# Side-chain swaps in a minibinder against antibiotic biosynthesis monooxygenase

The target was an antibiotic biosynthesis monooxygenase, or possibly one domain of it. Its binding site combined helices, strands and loops, presenting aromatic and aliphatic side chains alongside charged residues and exposed backbone.

Target sequence: MITVSNRIPVHPDHSEAFEKRFQERLGLVDKMDGFIAYRLLRPTKEDQPYVVLTFWESEEKFRAWTSSDEFREQHKKERTLGPEAFTGPVQLEVHEIAQESGATLS

The binder was an 88-residue miniprotein that met this site with three helices and adjoining loops.

Starting sequence: DLYGYESIEDLRRNLIELRRLIREVEEEPSFERLMKVVEFANRLYNGFLEVSKKLAGKGYDEELKEVKRDLMKLIRQVQEIIIDLSNR

Predicted structure:
């Protein structure tokens, strides 16, 4: 099981608009084989980014999503926020879950 | 890292390359192409900050402003691609 972290530095004045975009998502990625879960992490300090966190059965399953027609067609749609909403470039990280214990989430 | 360039012309040359990488990942997305365009954009952004610092107050303000505008437009395109990984 792996996690994919999209670290997105959003200007605090644009936090509401950014989160609304994710409230209105169609969930196409949620239907992909090997998708497990999605979390949108809000920063607790201004110098921290939002993190869009997804859980996948394997890196192979995530890579299949990145190469899919579903993803290709999705990113051709019009933009929703201007460059002023972001305070820097995004970062994309992939991790294997080496240890886990206790679930407090449902 | 080393895409932080010494001159405005270095930055402009790499804006052209960033545009090419964006077109490539939009036409045929893959994990490798996504990582490549993100890494390139980050290096170019940091390079812009370094060149801006070196040239501050030396008469390049309008050229730096033009480069910044073009860079931020491309950065937003990369941001939208990466956001779409989990937004749809």
């Amino acid at each position: 099981m792996i996690t994919v972290s999209n670290r997105i530095p959003v200007h605090p004045d644009h936090s509401e608009a950014f989160e609304k975009r994710f409230q209105e998502r169609l969930g196409l990625v949620d239907k992909m084989d090997g998708f497990i879960a999605y979390r949108l992490l809000r920063p607790t300090k201004e110098d921290q980014p939002y993190v869009v966190l997804t859980f996948w059965e394997s890196e192979e399953k995530f890579r299949a999503w990145t190469s899919s027609d579903e993803f290709r067609e999705q990113h051709k749609k019009e933009r929703t926020l201007g460059p002023e909403a972001f305070t820097g470039p995004v970062q994309l990280e992939v991790h294997e879950i080496a240890q886990e214990s206790g679930a407090t989430l449902s | 890292d080393l895409y932080g360039y010494e001159s405005i012309e270095d930055l402009r040359r790499n804006l052209i390359e960033l545009r090419r990488l964006i077109r490539e990942v939009e036409e045929e997305p893959s994990f490798e192409r996504l990582m490549k365009v993100v890494e390139f954009a980050n290096r170019l952004y940091n390079g812009f900050l370094e060149v801006s610092k070196k040239l501050a107050g030396k008469g390049y303000d309008e050229e730096l402003k033009e480069v910044k505008r073009d860079l931020m437009k491309l950065i937003r395109q990369v941001q939208e691609i990466i956001i779409d990984l989990s937004n749809r």

All structures and binding effects described here were predicted, and none was measured. Each candidate was made from, and compared with, the best design so far, called the incumbent.

## 1. Asp1Ser and Phe31Leu

Binding was evaluated for Asp1Ser with Phe31Leu, which together were predicted to help. In the binder's second helix, Leu31 kept phenylalanine's contacts with target Phe62 and Arg63 and its backbone hydrogen bond to Thr66, while exchanging Val94 for Glu59. Position 1 made no lasting contact, so leucine was the likelier cause, although it was not tested alone. Both swaps entered the incumbent.

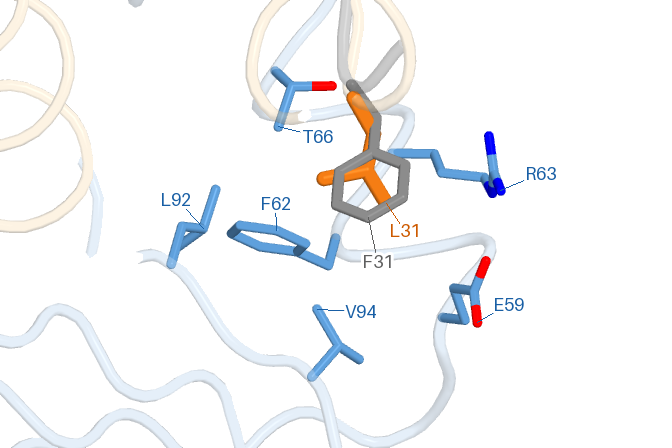
Phe31Leu is shown with target Glu59, Phe62, Arg63 and Thr66, with the old side chain gray, the new one orange and target residues blue. Only one of the repeated predictions is pictured each time, with dashes for its possible hydrogen bonds; the text goes by what most predictions agree on, which may be fewer bonds.

## 2. Ile83Val and Arg88His

The Ile83Val and Arg88His changes hurt predicted binding. In the third helix, Val83 still met target Ile8, Phe22 and Phe86, and added Arg21. The terminal His88 hydrogen-bonded to target Asp30 but gave up arginine's backbone bond to Gly27 and its contacts with Leu28, Trp65, Phe71 and Gln74. Either shortened side chain could have been responsible.

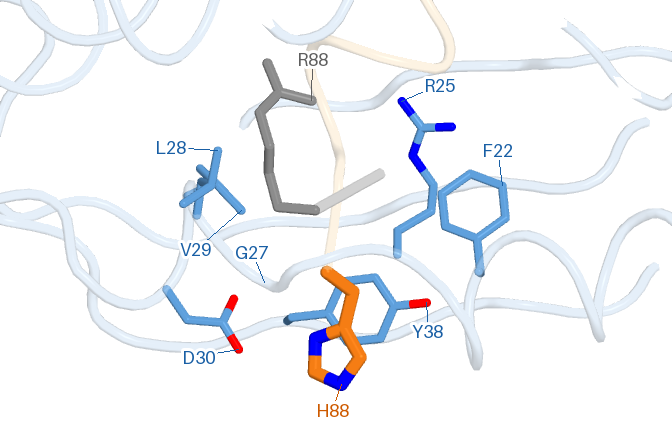
Arg88His is shown with target Gly27, Leu28 and Asp30.

## 3. Ile81Leu

After Ile81Leu, the binder showed a loss in computed affinity relative to the incumbent. Isoleucine, in the third helix, had only grazed target Phe71 and His75, whereas leucine rested against His75. Binder Asp84 also gained a backbone hydrogen bond to target Gln74. These contacts did not explain the loss.

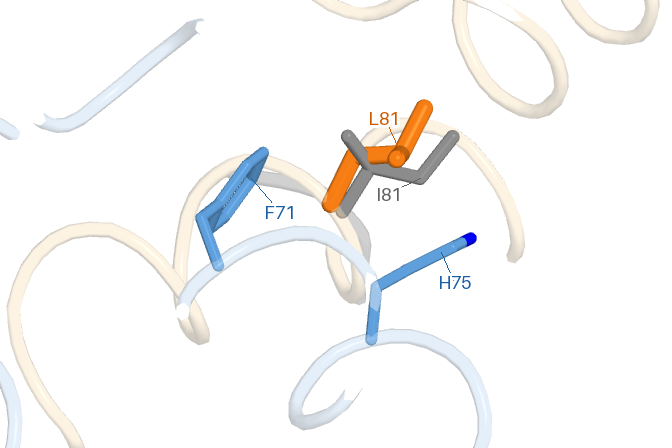
Ile81Leu is shown with target Phe71 and His75.

## 4. Tyr45Leu

Introducing Tyr45Leu brought a decline in modelled binding. Leucine preserved this second-helix position's contact with target Pro89, but binder Val38, Ile75 and Ile82 lost touch with target Gln91, Pro89 and Asn6, respectively. Aromatic rings stack well against proline, so tyrosine may have seated the surrounding interface better.

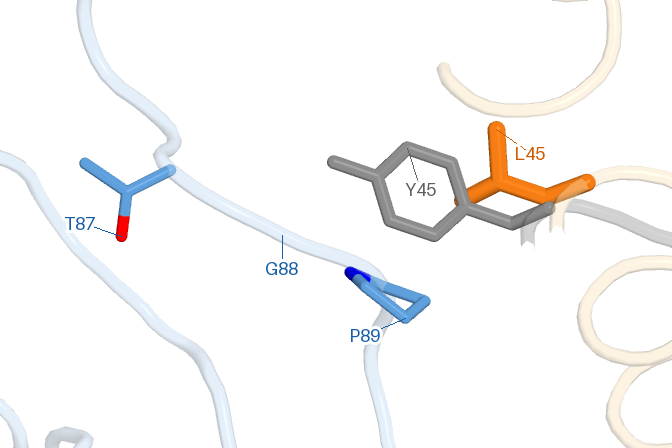
Tyr45Leu is shown with target Thr87, Gly88 and Pro89.

## 5. Leu85Arg and Ser86Gly

The Leu85Arg and Ser86Gly variant was predicted to bind less strongly, and its pose shifted. Near the end of the third helix, Leu85 had nestled among target Phe62, Phe71 and Leu92. Arginine instead reached the target backbone at His75 and Lys77, close to the like-charged Arg21, while Gly86 lost serine's contact with target Val52. Vacating a hydrophobic pocket was a plausible cost, as was placing flexible glycine in a helix.

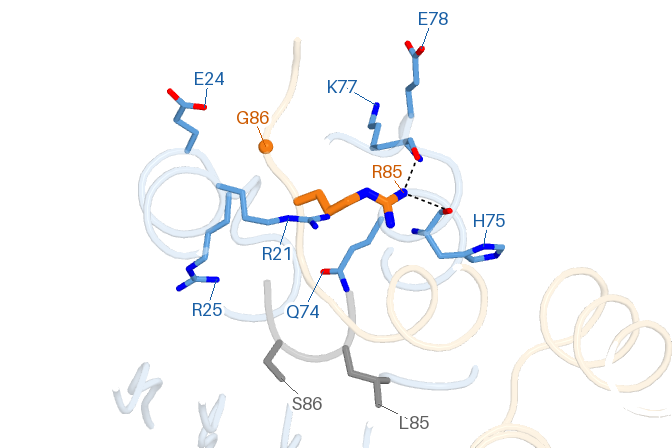
Leu85Arg and Ser86Gly are shown with target Arg21, Arg25, His75 and Lys77, with the old binder laid onto the new pose.

## 6. Asn42His and Val78Ser

Built from the incumbent, the Asn42His and Val78Ser variant was the weaker binder in prediction. Asn42, in the second helix, had touched target Pro89 and hydrogen-bonded to the Val90 backbone, whereas histidine met only Gln91. In the third helix, Ser78 lost valine's faint contact with target Val90. The missing hydrogen bond was the more obvious suspect, but the swaps were not separated.

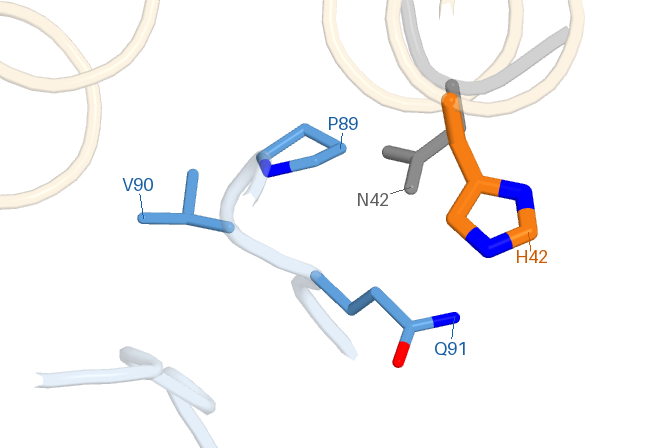
Asn42His is shown with target Pro89, Val90 and Gln91.

## 7. Tyr45Lys

Binding was evaluated for Tyr45Lys, which hurt it in the model. Lysine only brushed target Gly88 and Pro89, and the same neighbouring contacts disappeared as with leucine. A flexible, charged chain was apparently no substitute for a flat ring against this loop.

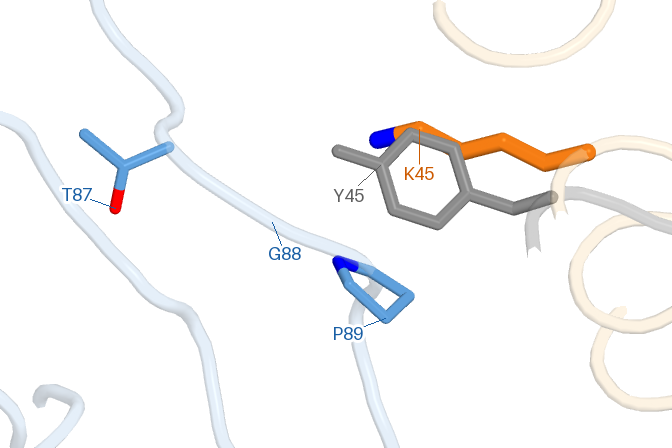
Tyr45Lys is shown with target Thr87, Gly88 and Pro89.

## 8. Tyr45Met and Leu85Trp

The Tyr45Met and Leu85Trp changes hurt predicted binding severely. The complex could not be modelled reliably, so no new contacts could be assigned. Methionine removed the ring beside target Pro89, and tryptophan may have been too large for leucine's pocket among target Phe62, Phe71 and Leu92.

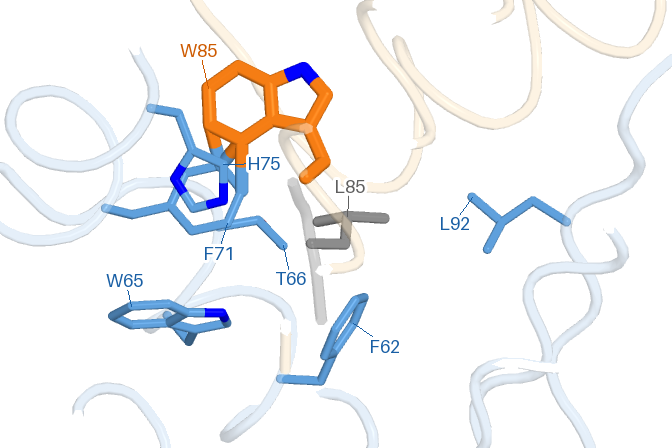
Leu85Trp is shown with target Phe62, Trp65, Phe71 and Leu92.

## 9. Val38Phe and Gln79Glu

After Val38Phe and Gln79Glu, predicted affinity fell below the incumbent's. In the second helix, Phe38 kept target Val90 and exchanged Gln91 for Leu92, which binder Leu85 no longer reached. In the third, Glu79 stayed against target Phe86 and Val90 but, lacking glutamine's amide donor, lost the hydrogen bond to the Gly88 backbone. Crowding, the lost bond or both could have contributed.

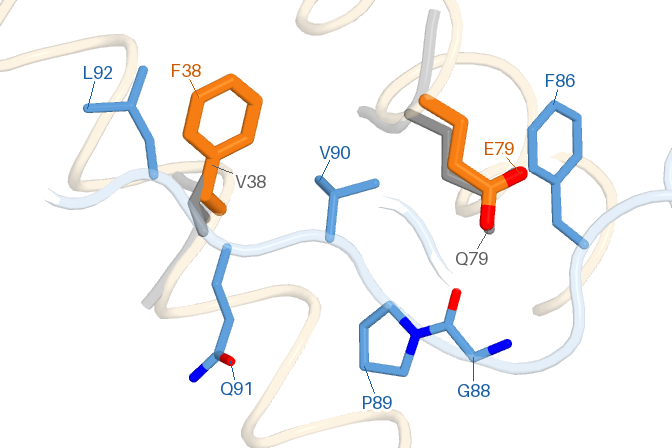
Gln79Glu and Val38Phe are shown with target Phe86, Gly88, Val90 and Leu92.

## 10. Pro29Glu

Introducing Pro29Glu produced a steep decline in computed binding. In the loop before the second helix, glutamate retained proline's contacts with target Phe71 and Arg72, adding a salt bridge to Arg72 and a hydrogen bond to His75. Such gains could not explain the outcome. Proline's rigidity may have mattered more, by holding the loop in shape.

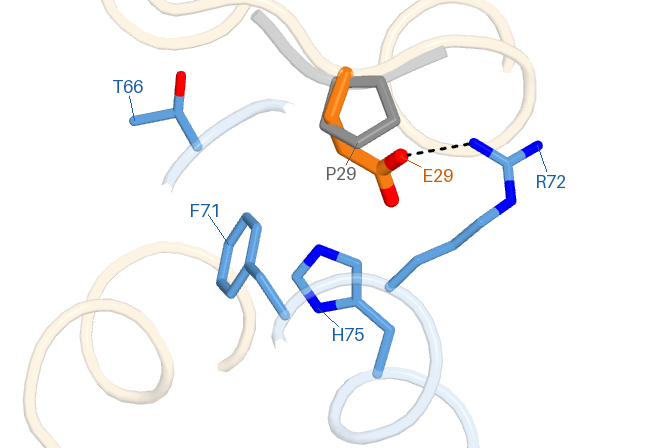
Pro29Glu is shown with target Phe71, Arg72 and His75.

## 11. Leu31Trp

The Leu31Trp variant probably bound less strongly, according to the prediction. Tryptophan left target Glu59 and extended to Leu92 and Val94. Elsewhere, binder Asn42 lost target Pro89, and binder Gln79 lost its bond to the target Gly88 backbone. The bulky ring may have gained local contact by unsettling the wider fit.

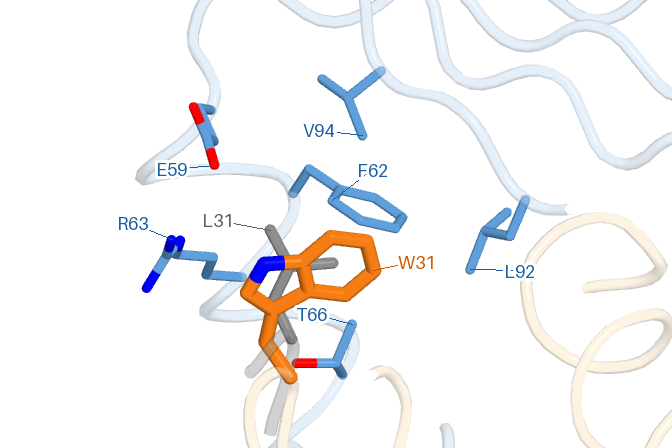
Leu31Trp is shown with target Phe62, Arg63, Leu92 and Val94.

## 12. Leu85Phe

Made from the incumbent, the Leu85Phe variant was by far the weaker predicted binder, with no dependable placement on the target. This lone swap showed that hydrophobicity was not enough. The space among target Phe62, Phe71 and Leu92 seemed to suit branched leucine better than a rigid ring, consistent with the tryptophan candidate.

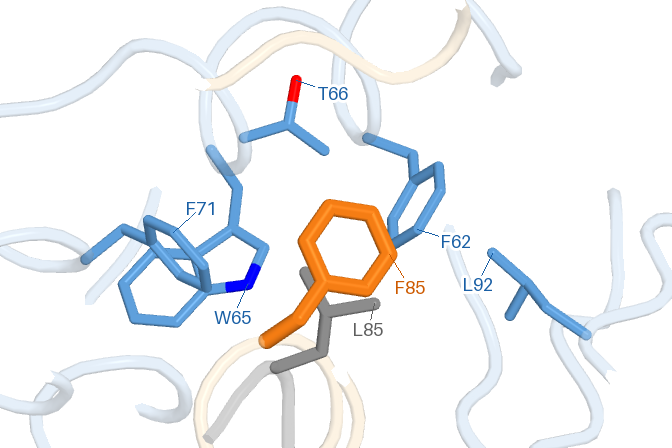
Leu85Phe is shown with target Phe62, Phe71 and Leu92.

## 13. Gln79Glu, Glu80Lys and Asn87Leu

Binding was evaluated for Gln79Glu, Glu80Lys and Asn87Leu, which together neither helped nor hurt appreciably in the model. Glu79 again lost the bond to target Gly88. In the third helix, Lys80 traded a salt bridge with target Arg21 for backbone bonds to His75 and Glu78, and binder Asp84 also lost its bridge to Arg21. In the tail, Leu87 kept target Phe22 and added Arg21. Gains may have offset losses, and the incumbent was retained.

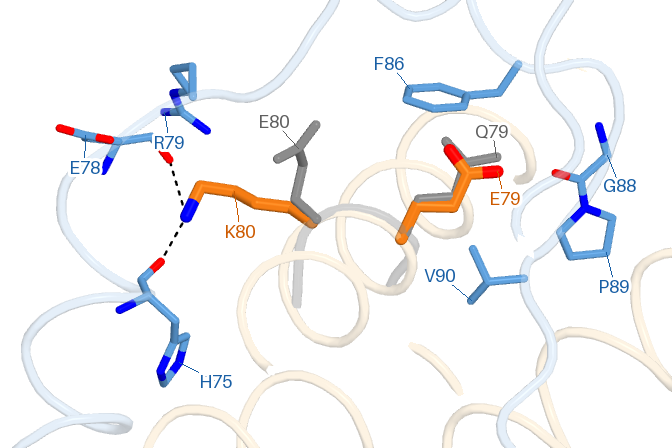
Glu80Lys and Gln79Glu are shown with target His75, Glu78, Phe86 and Gly88.

## 14. Leu34Tyr, Glu80Asp and Arg88Asn

The Leu34Tyr, Glu80Asp and Arg88Asn changes greatly hurt predicted binding. In the second helix, Tyr34 still met target Thr66 and Phe71, but binder Pro29 lost Phe71 and binder Leu31 its bond to Thr66, suggesting crowding. Asp80 formed its salt bridge with target Arg79 instead of Arg21. Asn88 replaced arginine's broad contacts with a backbone bond to target Gln74. No single swap could be blamed.

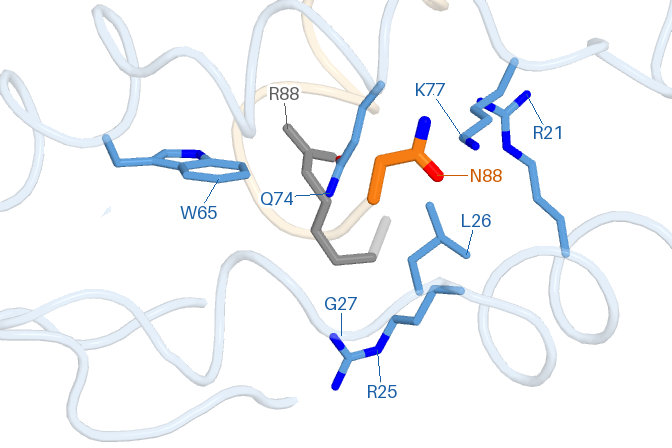
Arg88Asn is shown with target Gly27, Trp65 and Gln74.

## 15. Glu32Asp, Lys73Glu and Arg76Ala

After Glu32Asp, Lys73Glu and Arg76Ala, the binder showed a gain in predicted affinity. Asp32, in the second helix, preserved the salt bridge to target Arg63. In the third helix, Glu73 reached target Pro83, where lysine had made no lasting contact. Arg76 had hydrogen-bonded to the target Leu81 backbone but lay near the like-charged Arg79, whereas alanine fitted against Pro83 and Phe86. Binder Tyr45 also gained a bond to the target Thr87 backbone. Reduced repulsion was a plausible explanation, though no swap was isolated. All three were carried forward.

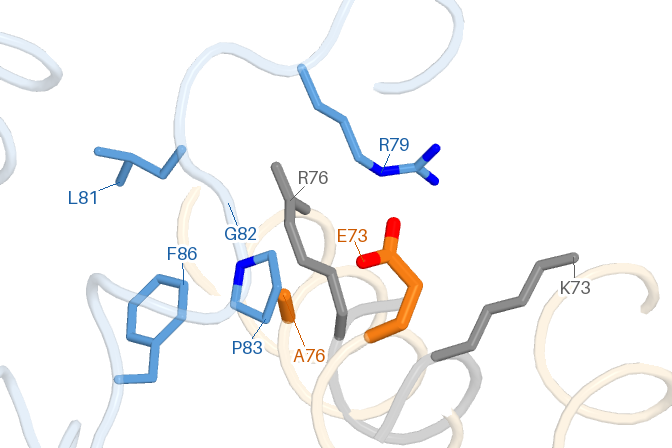
Arg76Ala and Lys73Glu are shown with target Arg79, Pro83 and Phe86.

## 16. Val38Leu

Introducing Val38Leu gave a decline in modelled binding. Leucine met target Val90 as valine had, but binder Leu34, Gln79 and Asp84 lost target Phe71, Pro89 and His75, respectively. Together with the phenylalanine candidate, this suggested little room for extra bulk here.

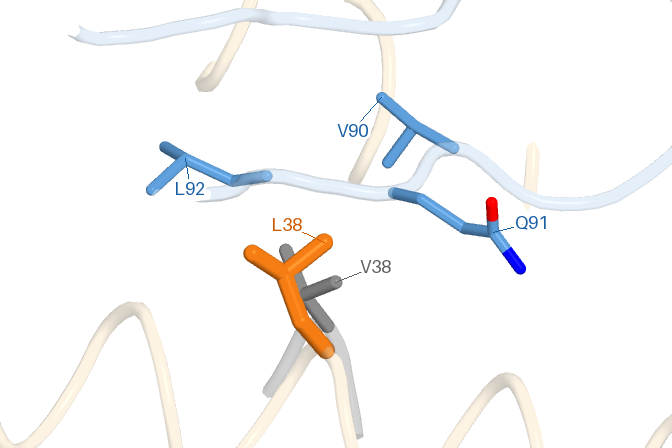
Val38Leu is shown with target Val90, Gln91 and Leu92.

## 17. Leu31Ala, Glu80Asn and Ile82Leu

The Leu31Ala, Glu80Asn and Ile82Leu variant was expected to bind about as strongly as the incumbent. Ala31 lost target Phe62 but kept Arg63 and the bond to Thr66. Asn80 replaced the salt bridge to target Arg21 with a hydrogen bond. In the third helix, Leu82 kept target Asn6 and exchanged Val90 for Leu92. These positions seemed tolerant, at least in combination, but the swaps were not adopted.

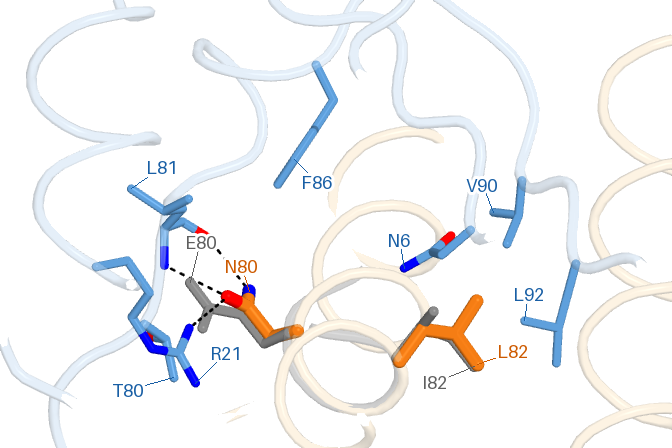
Glu80Asn and Ile82Leu are shown with target Asn6, Arg21, Val90 and Leu92.

## 18. Gln79Asn

Built from the incumbent, the Gln79Asn variant was the stronger predicted binder. Asparagine kept the contacts with target Phe86, Pro89 and Val90 and the bond to the Gly88 backbone, and added another to the Val90 backbone. Binder Ile83 regained target Ile8, although binder Leu85 lost target Leu92. The shorter amide appeared better placed to pair with the loop's main chain, and this candidate became the incumbent.

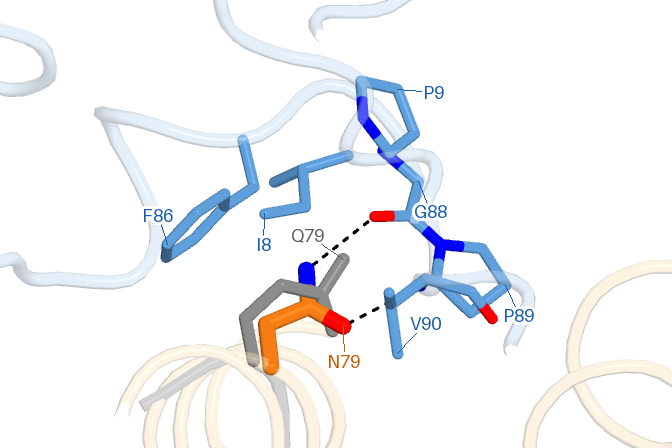
Gln79Asn is shown with target Phe86, Gly88, Pro89 and Val90.

## 19. Glu26Lys and Ile75Val

Binding was evaluated for Glu26Lys with Ile75Val, which left the prediction about unchanged. In the first helix, Lys26 lay against target His75 as glutamate had, suggesting that charge mattered little there. In the third, Val75 kept target Pro89 and added Gly88, while binder Glu27 lost a backbone bond to target Arg72. The incumbent stood.

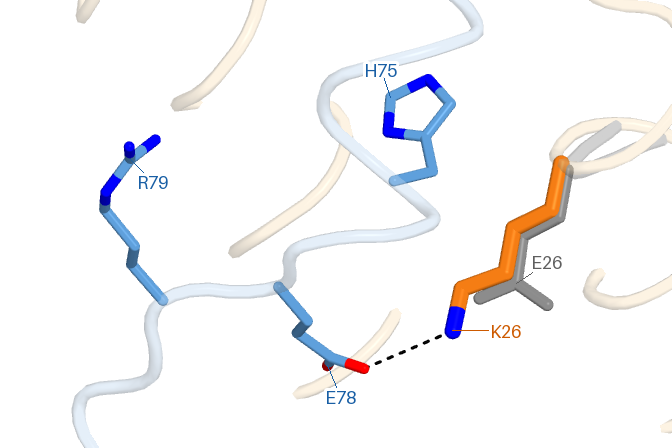
Glu26Lys is shown with target His75, Glu78 and Arg79.

## What the predictions favored

The best design was candidate 18, carrying Asp1Ser, Phe31Leu, Glu32Asp, Lys73Glu, Arg76Ala and Gln79Asn. Its interface was modelled with confidence, and its predicted binding was far better than that of the starting design.

Final sequence: SLYGYESIEDLRRNLIELRRLIREVEEEPSLDRLMKVVEFANRLYNGFLEVSKKLAGKGYDEELKEVKRDLMELIAQVNEIIIDLSNR

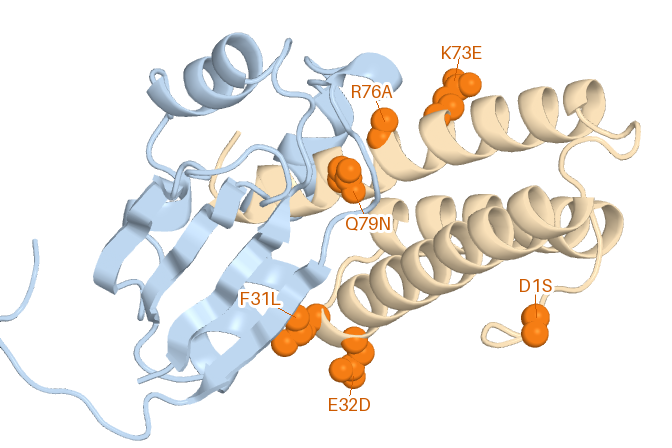
The final complex is shown with the target pale blue, the binder pale orange and the side chains that differ from the start as orange spheres.

Along the target's Phe86 to Val90 loop, the predictions favored close fit and hydrogen bonds to the backbone. Single swaps supported tyrosine at binder position 45, a short amide at 79 and compact valine at 38. Evidence for Asn42, and for Ala76 with Glu73 near target Pro83, came only from combined swaps.

Around target Phe62 and Phe71, the predictions favored leucine at binder position 85, proline at 29 and a modest side chain at 31. Isoleucine was preferred to leucine at 81, and less certainly to valine at 83, where it faced target Ile8, Phe18, Phe22 and Phe86. Acidic binder residues 32, 80 and 84 paired with target Arg63 or Arg21, although the bridges to Arg21 could be traded for other contacts. Both candidates that replaced binder Arg88 fared worse, each alongside other swaps.

The predictions argued against aromatic bulk at binder position 85, tryptophan at 31, larger side chains at 38, and removal of the rings at 29 and 45. Positive charge at 76, facing target Arg79, was also suspect. Added local contact often accompanied weaker predicted binding, and the favored side chains were generally those that appeared to fit without disturbing their neighbours.